# Designing a minibinder for a putative pterin-4-alpha-carbinolamine dehydratase

The surface this binder covers is a largely nonpolar helix face and a neighbouring strand edge on a putative bacterial pterin-4-alpha-carbinolamine dehydratase. The 63-residue binder meets it with a strand and two helices.

Target sequence: MAAKPLTPAQIAALPTDLPQWTVRQGKLHRELRFADFSAAFGFMARVALAAEALGHHPEWCNVWNRVTINLTTHDTGGLSDLDLALAQRIDALVS

Starting binder: GEKYNYKIEQLSPDKFKLTATPVDSDEEIKVYINYREFLMAAAIYFRENGFEAIYQEALRILA

This is the structural model for those sequences.
Amino acid sequence: MAAKPLTPAQIAALPTDLPQWTVRQGKLHRELRFADFSAAFGFMARVALAAEALGHHPEWCNVWNRVTINLTTHDTGGLSDLDLALAQRIDALVS
Amino acid sequence: GEKYNYKIEQLSPDKFKLTATPVDSDEEIKVYINYREFLMAAAIYFRENGFEAIYQEALRILA
């Protein structure tokens, strides 16, 4: 039900646990590039299904072949276990 | 064929802005859709590209 804020130890471990992501302005940030818009859209479509299943959605945008993603949990005022879970789902969808 | 630069922006949990701009013009075509409509577009994309299993999952979510 409720998102669980990440502990300071979990936040410190993010560079190791999520090496493809950075923390920018308190949010998990990743930028991705694809071969073309169709590939970028296909990725976004897959992420949307995962986000719906998780009940947690990204702050994101796409420009042509690029997708910019920021993850945060407003209810906790920062990063939560849902942001971590969604980031892991996204990483699996990229590969 | 005419080519476009595409953008997708999620403005809120239930609102997307889709923009198509011809590569040789400044005229933008803008469409606003909700989350369900975005998932419907996703389902069409999956079907058109032969991704049957994930297409069926998308249909289940939309049901």

Every structure and outcome here is computed, and nothing comes from measurement. Each candidate is built on and compared with the current lead, the best design so far.

## Candidate 1

Q: In the binder's first helix, Phe46 rests against target Ala45, Arg46 and Leu49. Is aspartate in its place predicted to be beneficial, detrimental or neutral?

A: Detrimental, so the start remains the lead. No reliable bound arrangement emerges, probably because a short, charged side chain cannot replace the ring's nonpolar packing.

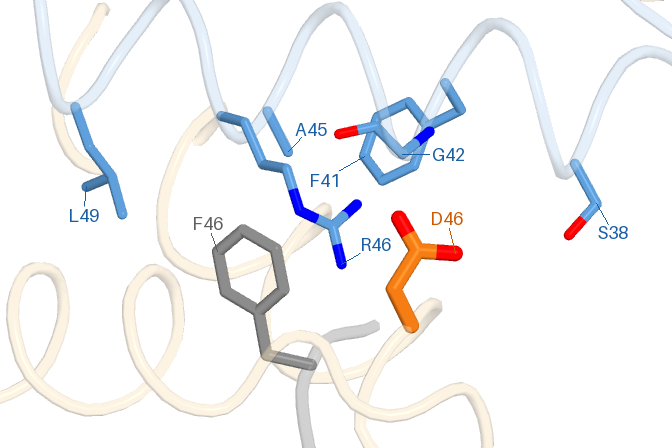
Aspartate (orange) in place of Phe46 (gray), overlaid on the starting pose, with target residues including Ala45, Arg46 and Leu49 in blue. Each close-up shows one of several predicted models, with close polar atoms joined by dashes; the text follows the consensus of the predictions, so the two can differ.

## Candidate 2

Q: Tyr6, on the binder's first strand, touches target Phe37 and shares a backbone hydrogen bond with target Trp64. Does valine in its place improve predicted binding?

A: No, binding is on a par, and tyrosine stays. Valine keeps both contacts, suggesting that the ring is dispensable, although binder Ile8 loses a hydrogen bond to target Asn62.

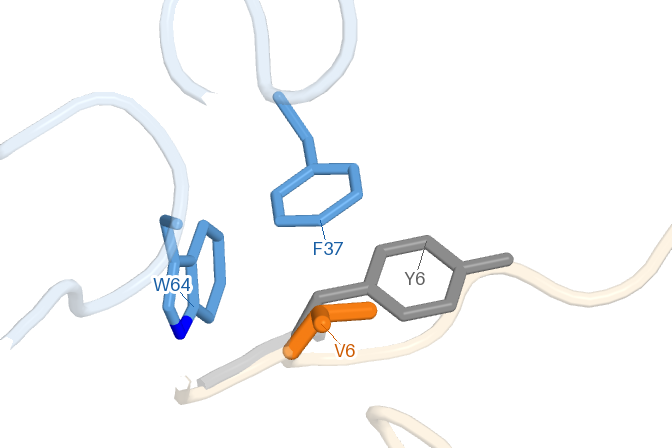
Valine in place of Tyr6, with target Phe37 and Trp64.

## Candidate 3

Q: Ala41, in the binder's first helix, only grazes target Phe41. Is predicted binding impaired by leucine in its place?

A: Not at all; it's enhanced, and this becomes the current lead. Leucine also makes only glancing contact, so the contacts do not explain the gain.

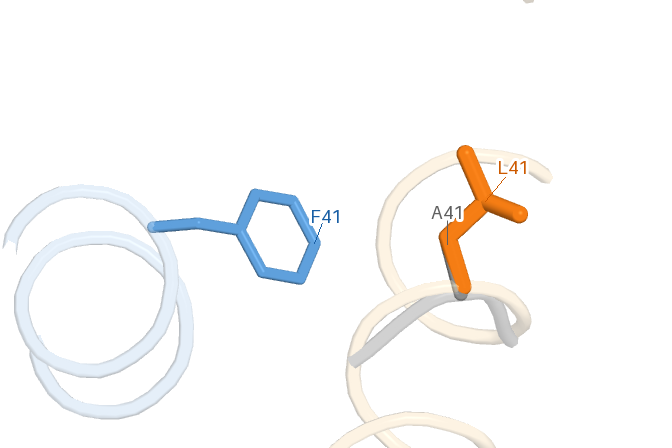
Leucine in place of Ala41, with target Phe41.

## Candidate 4

Q: Binder loop residue Val23 has no lasting target contact, while first-helix Ala42 meets target Ala45. Is the interaction likely to be reinforced by glutamate in place of Val23 and serine in place of Ala42?

A: No, it is predicted to stay much as it is, and neither is kept. Glutamate makes no stable contact, and serine seems small enough to preserve the fit against target Ala45.

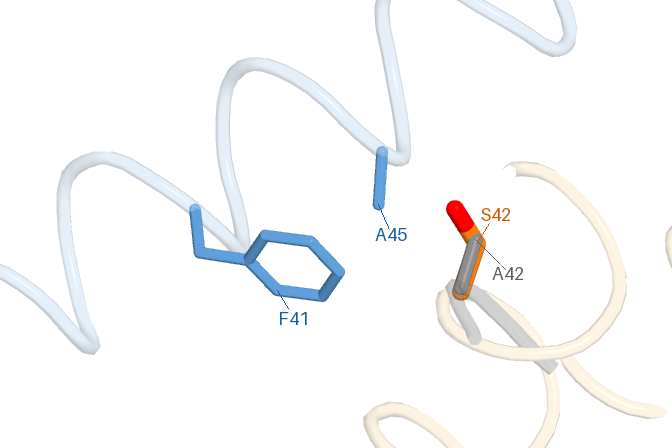
Serine in place of Ala42, with target Phe41 and Ala45.

## Candidate 5

Q: The binder's first-strand Ile8 nestles against target Phe37, Phe41 and Met44 and pairs with Asn62; second-helix Ile54 touches target Arg46 and Leu49. Which label suits threonine in place of Ile8 with valine in place of Ile54: beneficial, detrimental or neutral?

A: Strongly detrimental in the prediction, so both are dropped. The binder finds no dependable placement. Polar threonine may suit its greasy surroundings poorly, but either substitution could be responsible.

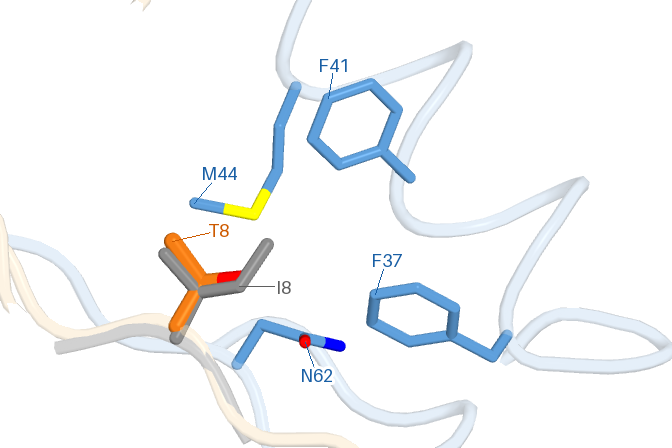
Threonine in place of Ile8, with target Phe37, Phe41, Met44 and Asn62.

## Candidate 6

Q: Binder Phe46 covers target Ala45, Arg46 and Leu49. Does methionine in its place improve on the current lead?

A: No, predicted binding declines sharply, and phenylalanine stays. The complex cannot be modelled with confidence. Methionine is nonpolar too, so the ring's shape and rigidity probably matter.

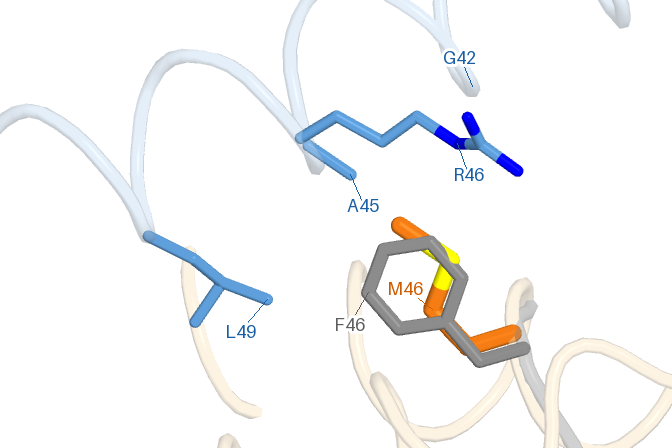
Methionine in place of Phe46, with target Gly42, Ala45, Arg46 and Leu49.

## Candidate 7

Q: Tyr45, in the binder's first helix, lies over target Phe41 and Gly42 and hydrogen-bonds to the target's Ser38 backbone. Is binding impaired by histidine in its place?

A: Yes, predicted binding is impaired, and the lead stands. Histidine retains the packing but loses the hydrogen bond, plausibly because it lacks tyrosine's reach.

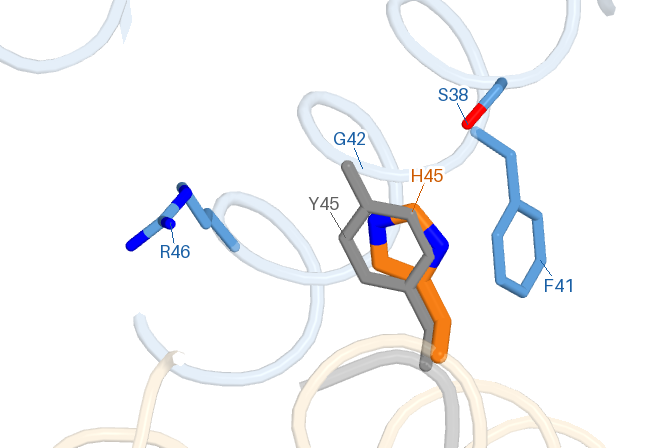
Histidine in place of Tyr45, with target Ser38, Phe41, Gly42 and Arg46.

## Candidate 8

Q: Glu57, in the binder's second helix, has no persistent target contact in the current lead. Is lysine in its place likely to reinforce the interaction?

A: No, the prediction is about the same, and glutamate stays. Lysine also forms no lasting contact, which may be why reversing the charge matters little.

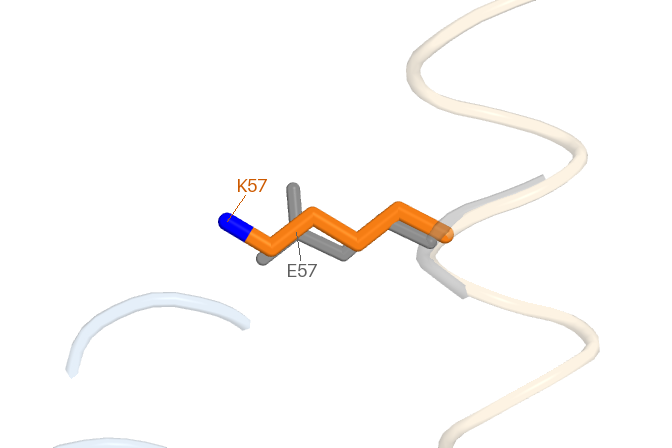
Lysine in place of Glu57, with no target residue near enough to draw.

## Candidate 9

Q: Binder Leu41 just brushes target Phe41. Is tyrosine in its place predicted to be beneficial, detrimental or neutral?

A: Detrimental, so leucine remains. Tyrosine's contact is marginal too, leaving the preference for leucine over both alanine and tyrosine unexplained.

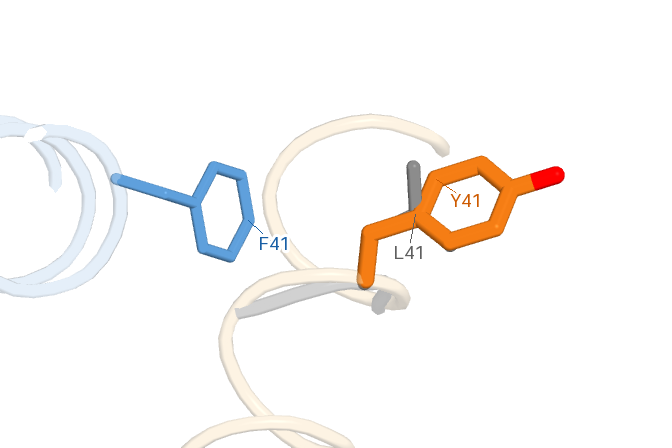
Tyrosine in place of Leu41, with target Phe41.

## Candidate 10

Q: The binder's first-helix Tyr35 touches target His57 and hydrogen-bonds to the target's Ala48 backbone; binder Ile54 meets target Arg46 and Leu49. Does binding improve with tryptophan in place of Tyr35 and leucine in place of Ile54?

A: Yes, predicted binding improves greatly, and both enter the lead. Tryptophan lies against target Ala48, His57 and Trp60 and hydrogen-bonds to Glu52, while leucine keeps isoleucine's partners. Binder Phe38 gains contact with target Trp60, and binder Leu39 with target Glu52, though binder Ile8 loses target Met44. The broader ring may fill this region better, but neither substitution is tested alone.

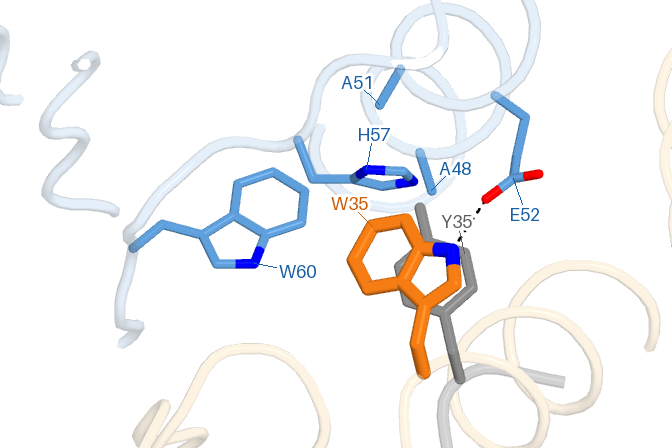
Tryptophan in place of Tyr35, with target Ala48, Ala51, Glu52, His57 and Trp60.

## Candidate 11

Q: Leu39, in the binder's first helix, sits against target Ala48 and Glu52. Is predicted binding impaired by lysine in its place?

A: Yes, severely, so leucine stays. Lysine forms a salt bridge with target Glu52, but leucine's packing disappears, as does binder Trp35's hydrogen bond to that glutamate. The charge pair apparently cannot repay those losses.

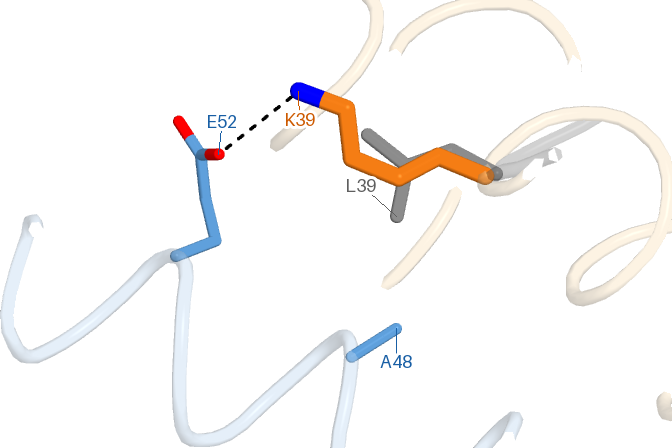
Lysine in place of Leu39, with target Ala48 and Glu52.

## Candidate 12

Q: Is the interaction likely to be reinforced by isoleucine in place of binder Phe46, which spans target Ala45, Arg46 and Leu49?

A: No, it is predicted to be badly undermined, and the lead is unchanged. Isoleucine reaches target Ala45 and Leu49 but misses Arg46, suggesting that a branched chain covers this patch less well than a flat ring.

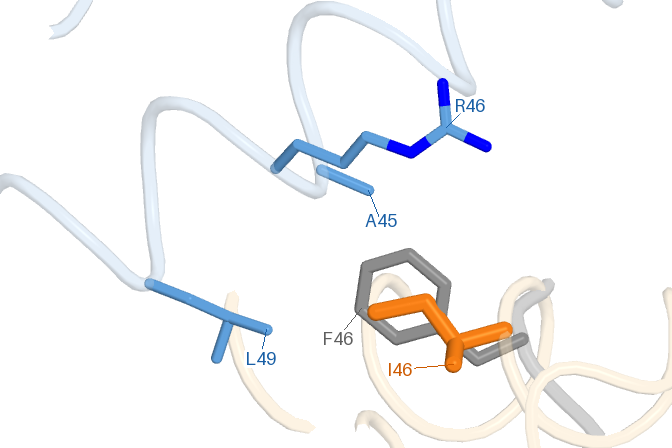
Isoleucine in place of Phe46, with target Ala45, Arg46 and Leu49.

## Candidate 13

Q: Binder Tyr6 contacts target Phe37 and the backbone of Trp64. Is tryptophan in its place beneficial, detrimental or neutral?

A: Detrimental, as modelled, so tyrosine is retained. Both contacts survive, but binder Ile8 stops packing against target Asn62. The bulkier ring may disturb the paired strands.

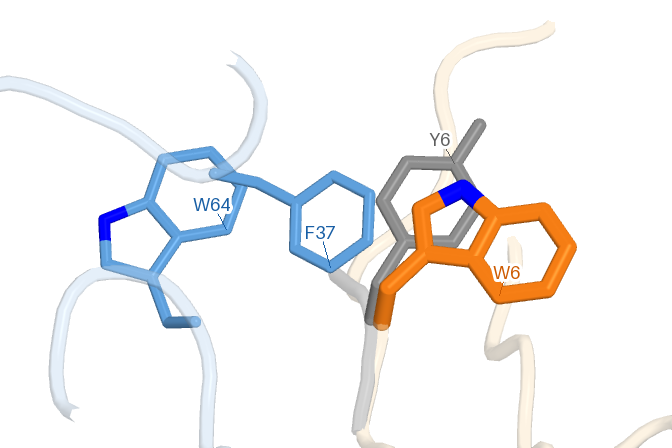
Tryptophan in place of Tyr6, with target Phe37 and Trp64.

## Candidate 14

Q: Phe16, on the binder's second strand, scarcely reaches target Trp60. Compared with the current lead, does tyrosine in its place improve binding?

A: Yes, predicted binding improves, making this the new lead. Tyrosine hydrogen-bonds to target Trp60, and binder Gln10 trades a backbone hydrogen bond with that residue for a bond to the target's Pro58 backbone. The added hydroxyl probably supplies a well-placed polar partner.

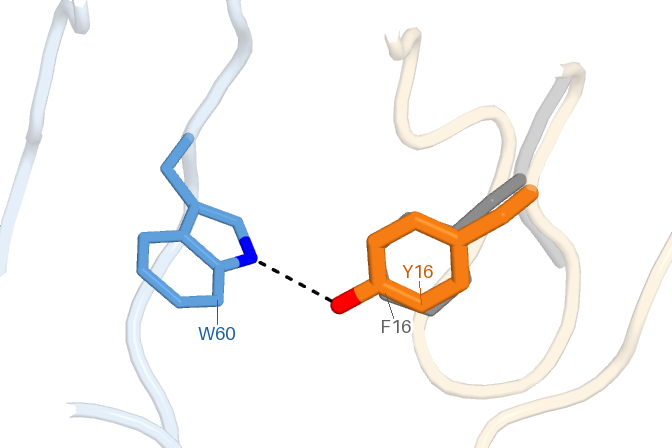
Tyrosine in place of Phe16, with target Trp60.

## Candidate 15

Q: Is binding impaired by tryptophan in place of binder Tyr16, which hydrogen-bonds to target Trp60?

A: Yes, predicted binding is greatly impaired, so tyrosine stays. Tryptophan touches target Trp60 without the hydrogen bond, and binder Gln10 loses its packing there and its bond to target Pro58. A larger ring lacking the hydroxyl seems to upset this network.

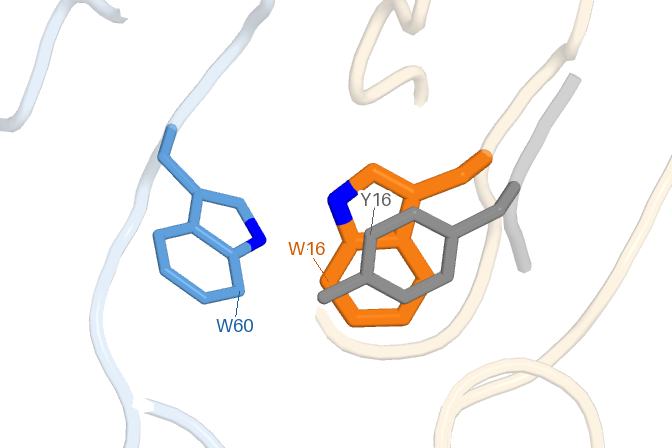
Tryptophan in place of Tyr16, with target Trp60.

## Candidate 16

Q: Binder Phe46 still lies across target Ala45, Arg46 and Leu49. Is valine in its place likely to reinforce the interaction?

A: No, it is expected to undermine it, and phenylalanine is kept. Valine touches only target Leu49 and is probably too small for the patch, even though its neighbours pick up some contacts.

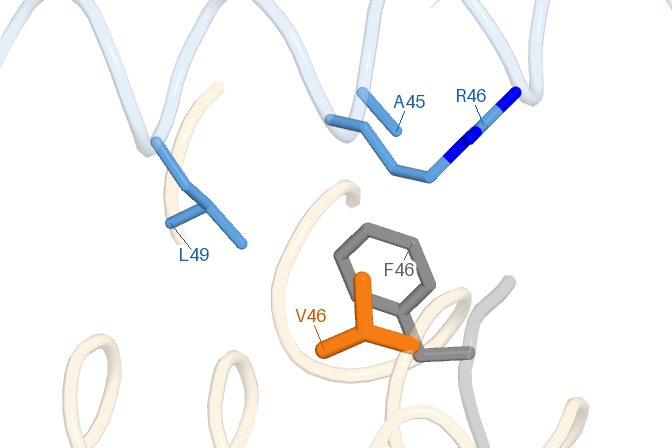
Valine in place of Phe46, with target Ala45, Arg46 and Leu49.

## What this target wants

The best design is candidate 14, predicted to bind far better than the start. It carries tyrosine in place of Phe16, tryptophan in place of Tyr35, and leucine in place of both Ala41 and Ile54.

Final binder: GEKYNYKIEQLSPDKYKLTATPVDSDEEIKVYINWREFLMLAAIYFRENGFEALYQEALRILA

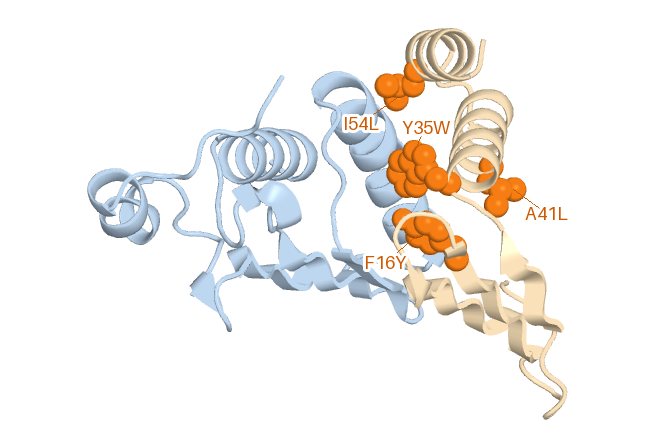
The final complex, with the target pale blue, the binder pale orange and side chains that differ from the start as orange spheres.

Along the target's helix, the predictions favor a binder with phenylalanine at 46, a hydrogen-bonding tyrosine at 45 and nonpolar leucine at 39. Binder Trp35 and Leu54 are favored as a pair, and Leu41 helps for reasons the contacts do not reveal.

At the target's strand edge, they favor backbone pairing through binder positions 6 and 8, with tyrosine or valine at 6 and probably a nonpolar side chain at 8. Binder Tyr16 adds a hydrogen bond to target Trp60.

They disfavor giving up the binder's ring at 46, exchanging packing for charge at 39, shortening Tyr45 to histidine, or adding bulk with tryptophan at 6 or 16 or tyrosine at 41.